# Shaping a nanobody against a GyrI-like domain

The target is a GyrI-like small molecule binding domain-containing protein from unclassified Euryarchaeota, or possibly one domain of it. The site is a surface where a helix lies beside β-strands.

Target sequence: MVVVIWKADFDGDEKQLARVNELFEESAKAVGAKVDGPYYPQDASLMYLMWTKAYEDMNRSGRIFLQKATKEKLPITPLRYEIAVTPKEFWGK

The binder is a nanobody (VHH) of 115 residues, numbered sequentially along the chain, as is the target.

Starting design: QVQLQESGGGLVQAGGSLRLSCAASGSISSDTSVTWYRQAPGKQREWVATMLYNGMAFYASSVEGRFTLSRDNAKNTVYLQMNSLKPEDTAVYYCNLYERKKNYWGQGTQVTVSS

Folding the sequences together gives this model.
């Protein structure tokens, strides 16, 4: 289990934000990931939480999102992924 | 103020390799991401690859496995290694740097892949 924290800047209107939310959910669904958000942190415009089974699923989800958001010219800029693993995966127990 | 200089483009035969460079002339904070785009004549600009400031990279499906991003922070330079080039990779490649809510663009470098 990989826990991903997505943070991005957004500079658009409510309609474009709704589309960004749809794309994030679509991109997670495409790889069987669960998603929660959006959240509004202090250090970015948007934050989403995503749970994936493997690192490769997170990477595929990010690729799908970036390709679609770019094609649709959405005013969103991904800033970072932060990755956490469960205690079991971290310690190997 | 950051200025970007792309280099490394040129003419290459299909199956060949090129390494593009995107060098920044000013200081880059740790909170920067770098994106490569490409645009062929008459086509919409296409996302190629993004490296986030923590080093995590994402690639378009059309280039994954063939293109690799890397970063040399000491030189303020990001590289795009392009292997197994195909004629459909022919385009002007643009480097974009995003830092503190500002976008910085290079002038573009031409990549031409002959069959």
């Amino acid at each position: 289990m990989v826990v991903v924290i997505w943070k991005a800047d957004f500079d658009g209107d409510e309609k474009q934000l709704a589309r960004v939310n749809e794309l994030f959910e679509e991109s997670a669904k495409a790889v069987g990931a669960k998603v929660d958000g959006p959240y509004y942190p202090q250090d970015a415009s948007l934050m989403y939480l995503m749970w994936t089974k493997a690192y490769e699923d997170m990477n595929r989800s990010g690729r799908i999102f970036l390709q679609k958001a770019t094609k649709e010219k959405l005013p969103i800029t991904p800033l970072r992924y932060e990755i956490a693993v469960t205690p079991k995966e971290f310690w190997g127990k | 103020q950051v200025q970007l200089q792309e280099s490394g483009g040129g003419l290459v035969q299909a199956g060949g390799s090129l390494r593009l460079s995107c060098a920044a002339s000013g200081s880059i904070s740790s909170d920067t991401s770098v994106t490569w785009y490409r645009q062929a004549p008459g086509k919409q600009r296409e996302w190629v690859a993004t490296m986030l400031y923590n080093g995590m990279a994402f690639y378009a499906s059309s280039v994954e496995g063939r293109f690799t991003l890397s970063r040399d922070n000491a030189k303020n330079t990001v590289y795009l290694q392009m292997n197994s080039l195909k004629p459909e990779d022919t385009a002007v490649y643009y480097c974009n740097l995003y830092e503190r809510k500002k976008n910085y663009w290079g002038q573009g470098t031409q990549v031409t892949v002959s069959s």

All structures and effects on binding described here come from computation, and none has been measured in a laboratory.

The target's helix presents M58, N59, G62, R63, L66, Q67 and T70, while its strands present D9 and T77 through Y81. The nanobody's CDR2 spans both, with F58 against the helix and L52 along a strand. From its framework, W47 and Y37 rest on the helix and E64 forms a salt bridge with target R63. In CDR3, Y98 reaches target D9.

Each design adds mutations to the running best, initially the starting design, and is compared with it. Mutations always refer to the nanobody.

## Design 1: S33D/Y53R/A57L/K101Y

In CDR1, S33 grazes target T77 and P78. In CDR2, Y53 lies against target R80 and the backbone of A57 hydrogen-bonds to target N59. K101 of CDR3 just reaches target D9.

The design is predicted to bind much more weakly, and no reliable pose emerges. Placing arginine beside target R80 while removing a positive charge near D9 may be electrostatically costly.

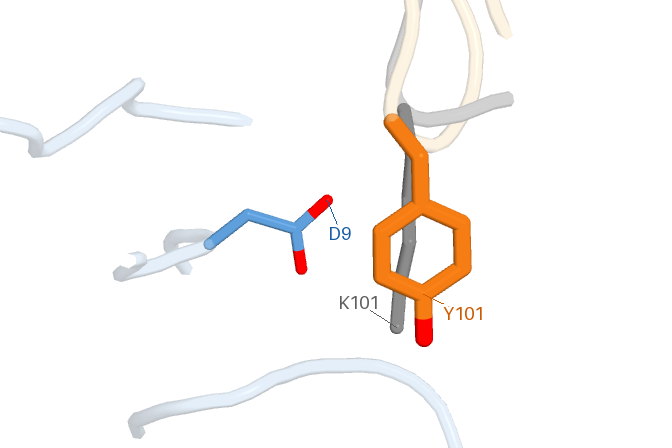
K101Y near target D9, laid onto the earlier pose, with the old side chain gray, the new one orange and target residues blue. Here and below, any dashes link polar atoms that lie close in one sampled model; a bond that most other predictions lack is treated as absent in the text.

## Design 2: S33A/F58W

S33 loses its hydroxyl at the interface's edge, and the ring of F58, which sits against target N59, G62, L66 and Y81, is enlarged.

Computed binding goes down, and the docking becomes uncertain. Glycine lacks a side chain, so target G62 leaves a hollow on the helix that may fit phenylalanine better than the bulkier indole.

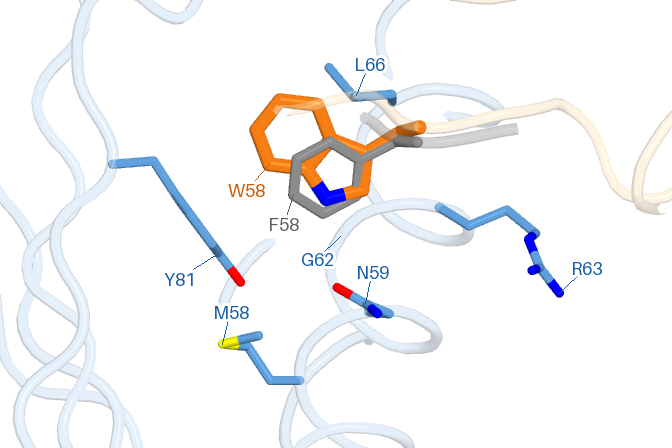
F58W among target N59, G62, L66 and Y81.

## Design 3: N54F/M56E/F58A/Y98H

N54 hydrogen-bonds to the backbone of target Y81, M56 touches target M58 and Y81, and F58 covers the helix. Y98 hydrogen-bonds to target D9 and leans on T77 and L79.

The combination is predicted to be strongly deleterious, leaving the nanobody without a settled position. It removes a hydrogen-bonding amide, deletes a ring and puts charge on a nonpolar patch, any of which could contribute.

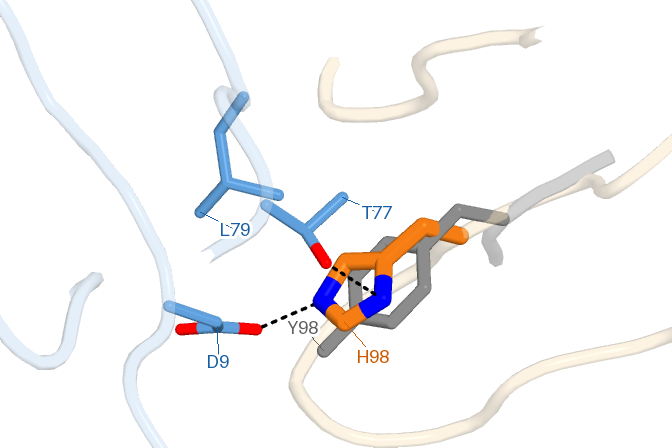
Y98H beside target D9, T77 and L79.

## Design 4: M56I/F58W/E99R/R100S

M56 and F58 flank target Y81. E99 and R100, in CDR3, make no lasting contact with the target.

This design is predicted to bind more weakly, with no dependable arrangement of the chains. It shares F58W with design 2, which raises suspicion of tryptophan without isolating it. Branched isoleucine may also fit less readily than flexible methionine.

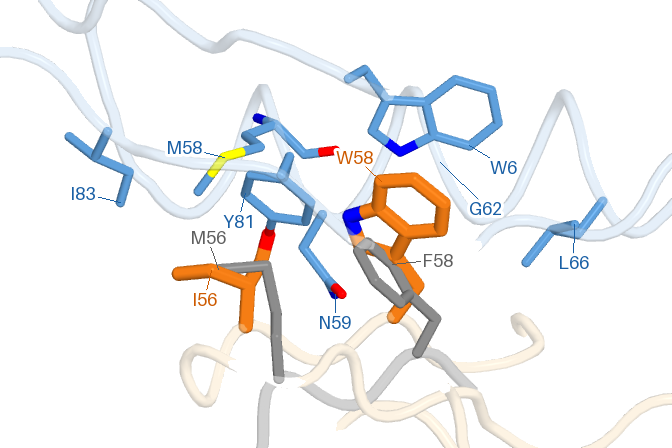
F58W and M56I near target M58, G62, L66, Y81 and I83.

## Design 5: L52V/F58D/Y98I/K101Q

L52 runs along target P78 through Y81, F58 lies over target G62, and Y98 and K101 face target D9.

Computed binding drops sharply, and the interface cannot be resolved. Aspartate is probably expensive to bury against the helix, while isoleucine cannot reproduce the tyrosine's hydrogen bond.

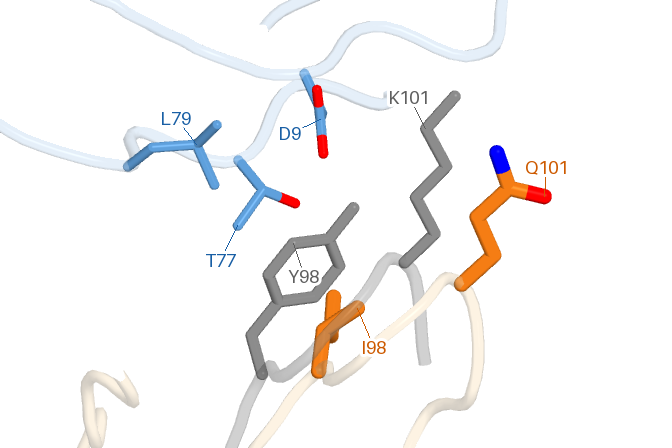
Y98I and K101Q, laid onto the earlier pose, with target D9, T77 and L79.

## Design 6: L52K/F58A

L52, against the target strand, becomes charged, and F58, against the helix, shrinks to a methyl group.

The pair is predicted to be deleterious and gives no trustworthy complex. Lysine may be repelled by target R80, and alanine would leave target L66 and Y81 less covered.

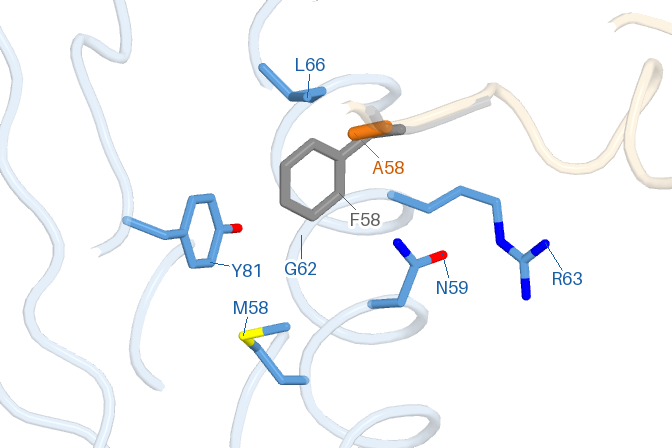
F58A, laid onto the earlier pose, facing target G62, L66 and Y81.

## Design 7: A57L/F58V

These neighbors both touch target N59, A57 through its backbone and F58 through packing.

Computed binding goes down, with the nanobody's placement unclear. Leucine retains the backbone groups, so the simpler inference is that valine, although hydrophobic, is too short to replace the ring. A57L has not been tested alone, however.

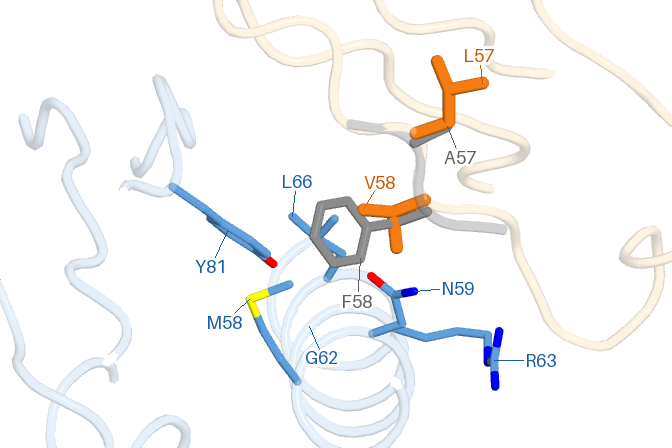
F58V and A57L near target N59, G62, L66 and Y81.

## Design 8: L52Y/Y53L/F58W/K101L

L52 and Y53 both touch target R80, F58 contacts target L66 and Y81, and K101 lightly meets target D9.

Much weaker binding is predicted, and no convincing pose is found. Enlarging positions 52 and 58 together may crowd target Y81, which both original side chains touch.

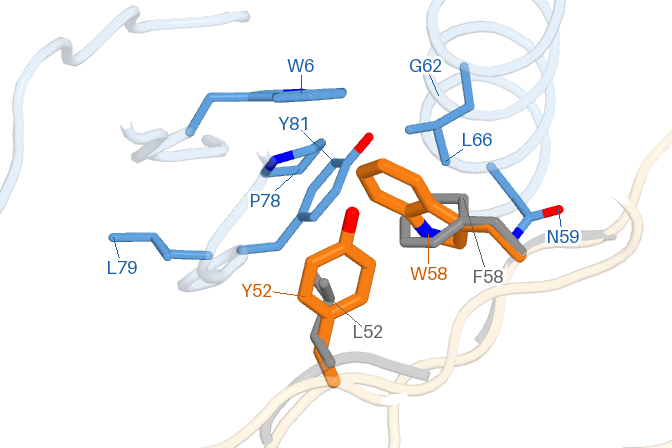
F58W and L52Y, laid onto the earlier pose, with target G62, L66, L79 and Y81.

## Design 9: L52K/N54D/F58I/Y59E

L52, N54 and F58 all meet target Y81, while Y59 of CDR2 brushes target R63.

The set is predicted to be strongly deleterious, and the binding mode is undefined. Glutamate might in principle attract target R63, but any such benefit is probably outweighed by the new charges along the strand and the loss of the flat ring.

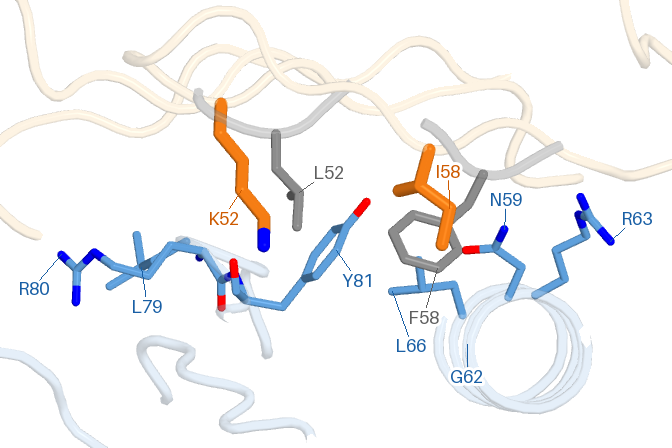
F58I and L52K beside target G62, L66, L79, R80 and Y81.

## Design 10: V34M/A57T/E99Q/N103Q

Of these positions, only A57 holds a steady contact, its backbone hydrogen bond to target N59. V34 lies in CDR1, and E99 and N103 in CDR3.

The design is predicted to bind much more tightly and becomes the running best, carrying all four mutations forward. T57 keeps the backbone bond, Q103 lightly touches target T77, and M34 and Q99 still have no steady partner. L52 loses contact with target P78.

These small changes do not explain so large a gain. The mutations may steady the loops that present the existing contacts, but none can be credited individually.

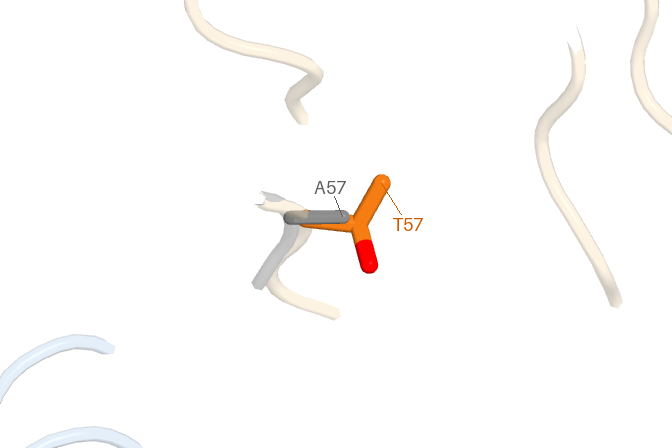
A57T, with no target residue close enough to be drawn.

## Design 11: M56N/F58L/Y98N/K101N

In the running best, M56 touches target M58, Y81 and I83, F58 remains on the helix, and both Y98 and K101 rest against target D9.

Computed binding falls steeply, and the complex loses its definition. The shorter, polar asparagines probably give up nonpolar surface and reach, while leucine may imitate phenylalanine poorly.

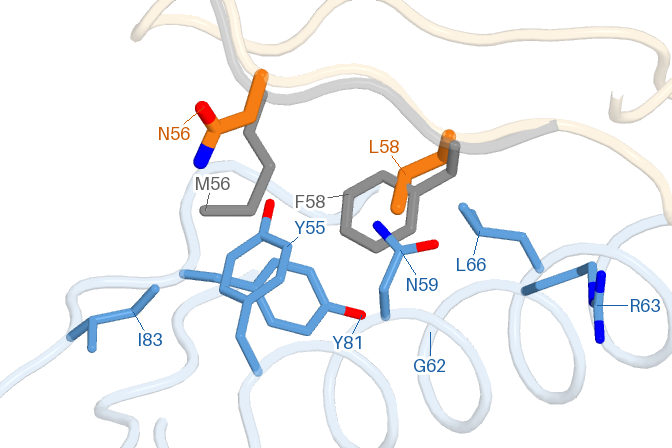
F58L and M56N, laid onto the earlier pose, near target G62, L66, Y81 and I83.

## Design 12: L52N/F58R/Y59F/Y98H

L52 now lies along target L79 through Y81. F58 covers target G62, Y59 skims target R63, and Y98 bonds to target D9.

The design is predicted to bind far more weakly and has no reliable docking geometry. Arginine brings positive charge close to target R63, and asparagine makes the strand contact polar. Both are plausible liabilities.

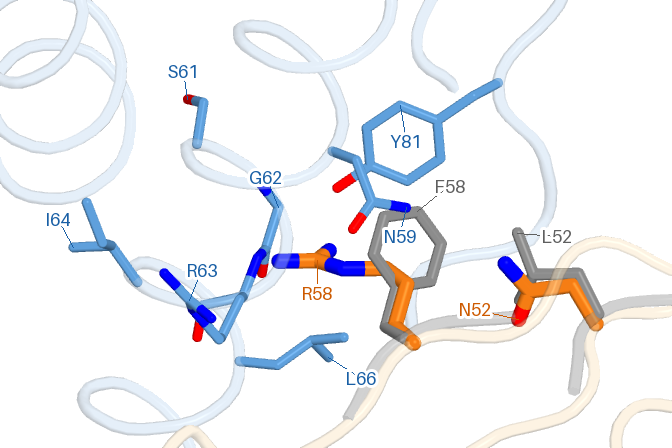
F58R and L52N, laid onto the earlier pose, with target G62, R63, L66 and Y81.

## Design 13: L52R/Y53I/F58P/Y59D

L52 and Y53 meet the target strand at R80, while F58 and Y59 face the helix around G62 and R63.

These mutations are predicted to be highly deleterious, with the pose left in doubt. Arginine may repel target R80, and proline both removes the aromatic ring and could distort the backbone beside T57.

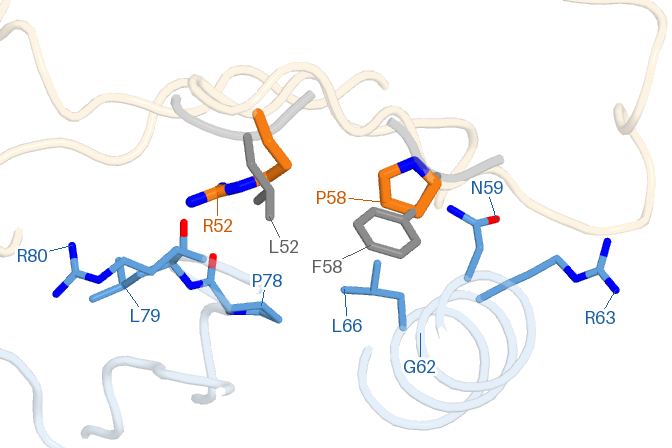
L52R and F58P, laid onto the earlier pose, near target G62, L66, L79 and R80.

## Design 14: Y53F/F58H

Both positions stay aromatic. Y53, against target R80, loses its hydroxyl, and F58, against target L66 and Y81, takes a smaller, polar ring.

Computed binding goes down greatly, and no clear pose remains. Histidine is the likelier cause, since burying its nitrogens without partners is costly, although the two effects are not separated.

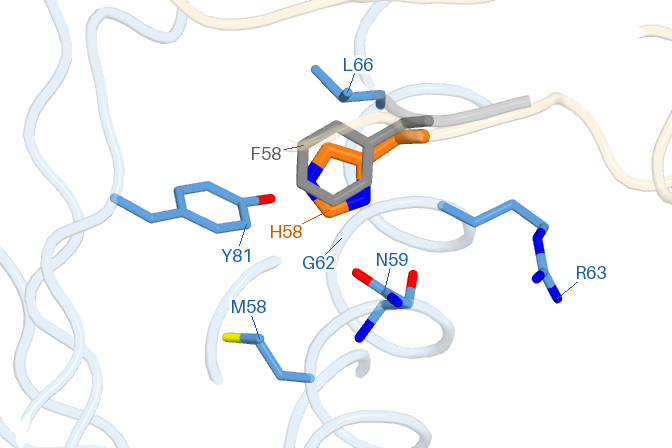
F58H among target N59, G62, L66 and Y81.

## Design 15: L52F/F58Y

L52, on target L79 through Y81, becomes aromatic. F58, on target N59, G62, L66 and Y81, gains a hydroxyl.

The design is predicted to bind much more weakly, in a shifted pose. F52 adds target P78, while Y58 hydrogen-bonds to N59 and touches R63 but leaves Y81. Nanobody D31 and S33 gain hydrogen bonds to target R80 and L79, respectively.

Meanwhile, framework Y37 moves from target T70 to T77, and W47 loses R63 and Q67. The larger side chains seem to displace the framework from the helix, at a cost the new bonds do not repay.

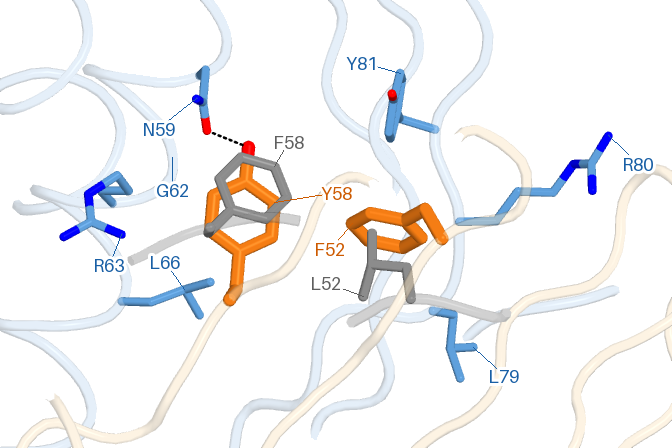
F58Y and L52F with target N59, R63, L66, L79, R80 and Y81.

## Design 16: M56I/Y98S

M56 contacts target M58, Y81 and I83, and Y98 spans target D9, T77 and L79.

A large fall in binding is computed, and the nanobody finds no consistent placement. Serine keeps a hydroxyl but probably cannot carry it as far as target D9. Isoleucine may contribute too, so retaining F58 is not sufficient.

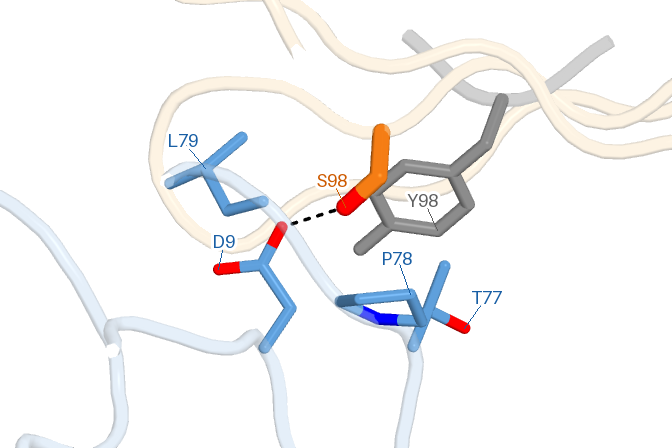
Y98S facing target D9, T77 and L79.

## Design 17: L52H/F58S

Polar side chains replace L52 and F58, which meet target Y81 from the strand and the helix.

The pair is predicted to be strongly deleterious, and the interface is indeterminate. Less hydrophobic surface would be buried at the center of the site, a likely reason.

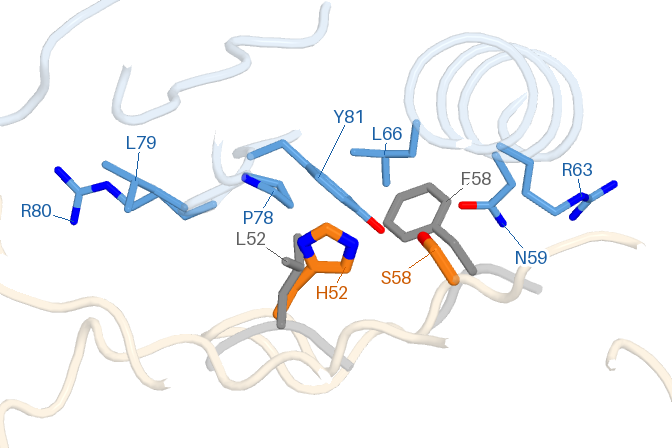
F58S and L52H near target N59, L66, L79, R80 and Y81.

## Design 18: L52K/Y59E

Opposite charges replace L52, beside target R80, and Y59, in slight contact with target R63.

Computed binding is much lower, with no credible pose. All three designs containing L52K are predicted to lose binding, consistent with an unwelcome charge on the strand, though lysine never appears alone.

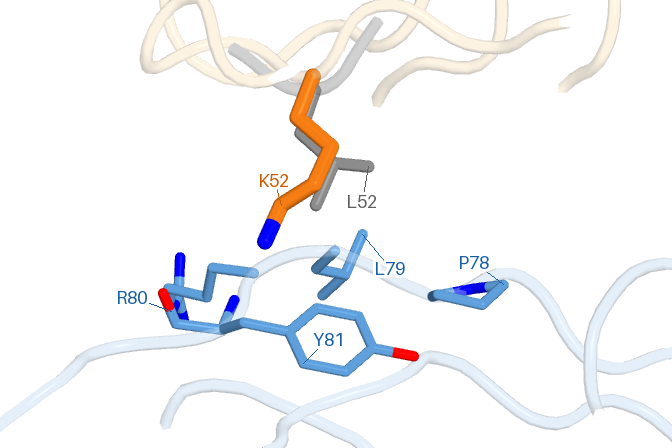
L52K, laid onto the earlier pose, along target P78, L79, R80 and Y81.

## Design 19: Y53P/G55D

Y53 rests against target R80, while G55, also in CDR2, has no persistent contact.

The pair is predicted to be beneficial and joins the running best. P53 only grazes target L79, and D55 has no steady partner. Elsewhere, Q103 gains a hydrogen bond to target T77, and nanobody S61 loses its backbone bond to target Q67.

Proline may stiffen the CDR2 turn, and aspartate may suit the positive charge of target R80 from a distance. Neither idea is isolated, but the tyrosine is dispensable in this combination.

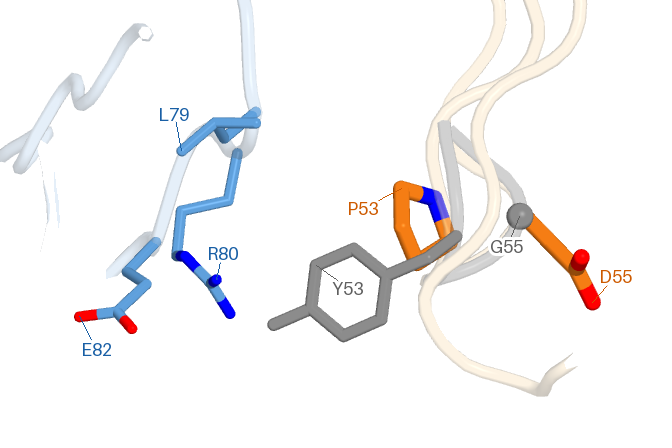
Y53P and G55D near target L79, R80 and E82.

## The best design

Design 19 is the best overall. It carries V34M/Y53P/G55D/A57T/E99Q/N103Q and is predicted to bind much more tightly than the starting design, with a well-defined interface.

Final sequence: QVQLQESGGGLVQAGGSLRLSCAASGSISSDTSMTWYRQAPGKQREWVATMLPNDMTFYASSVEGRFTLSRDNAKNTVYLQMNSLKPEDTAVYYCNLYQRKKQYWGQGTQVTVSS

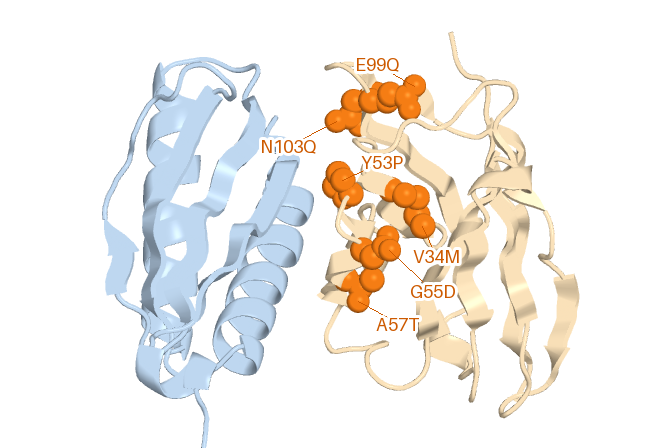
The final complex, with the target pale blue, the nanobody pale orange and the side chains that differ from the start as orange spheres.

## What this target wants from a binder

The predictions favor a hydrophobic center of closely matched size: nanobody F58 over target G62, L66 and Y81, L52 along target L79 through Y81, and flexible M56 against target M58, Y81 and I83. They also favor Y98, whose ring packs on target T77 and L79 while it hydrogen-bonds to D9. Every design altering one of these positions has lower computed binding, although each contains several mutations.

Around that center, the favored pose keeps framework W47 and Y37 on the helix and acidic E64 paired with target R63. Nanobody Q44 hydrogen-bonds to the backbone of target K71, Q103 bonds to T77, and the backbones of T57 and Y59 bond to N59 and R63.

The predictions discourage charged, polar, smaller or bulkier replacements in the center, and new contacts bought by moving the framework. They favor preserving the central side chains and varying the surrounding loop positions.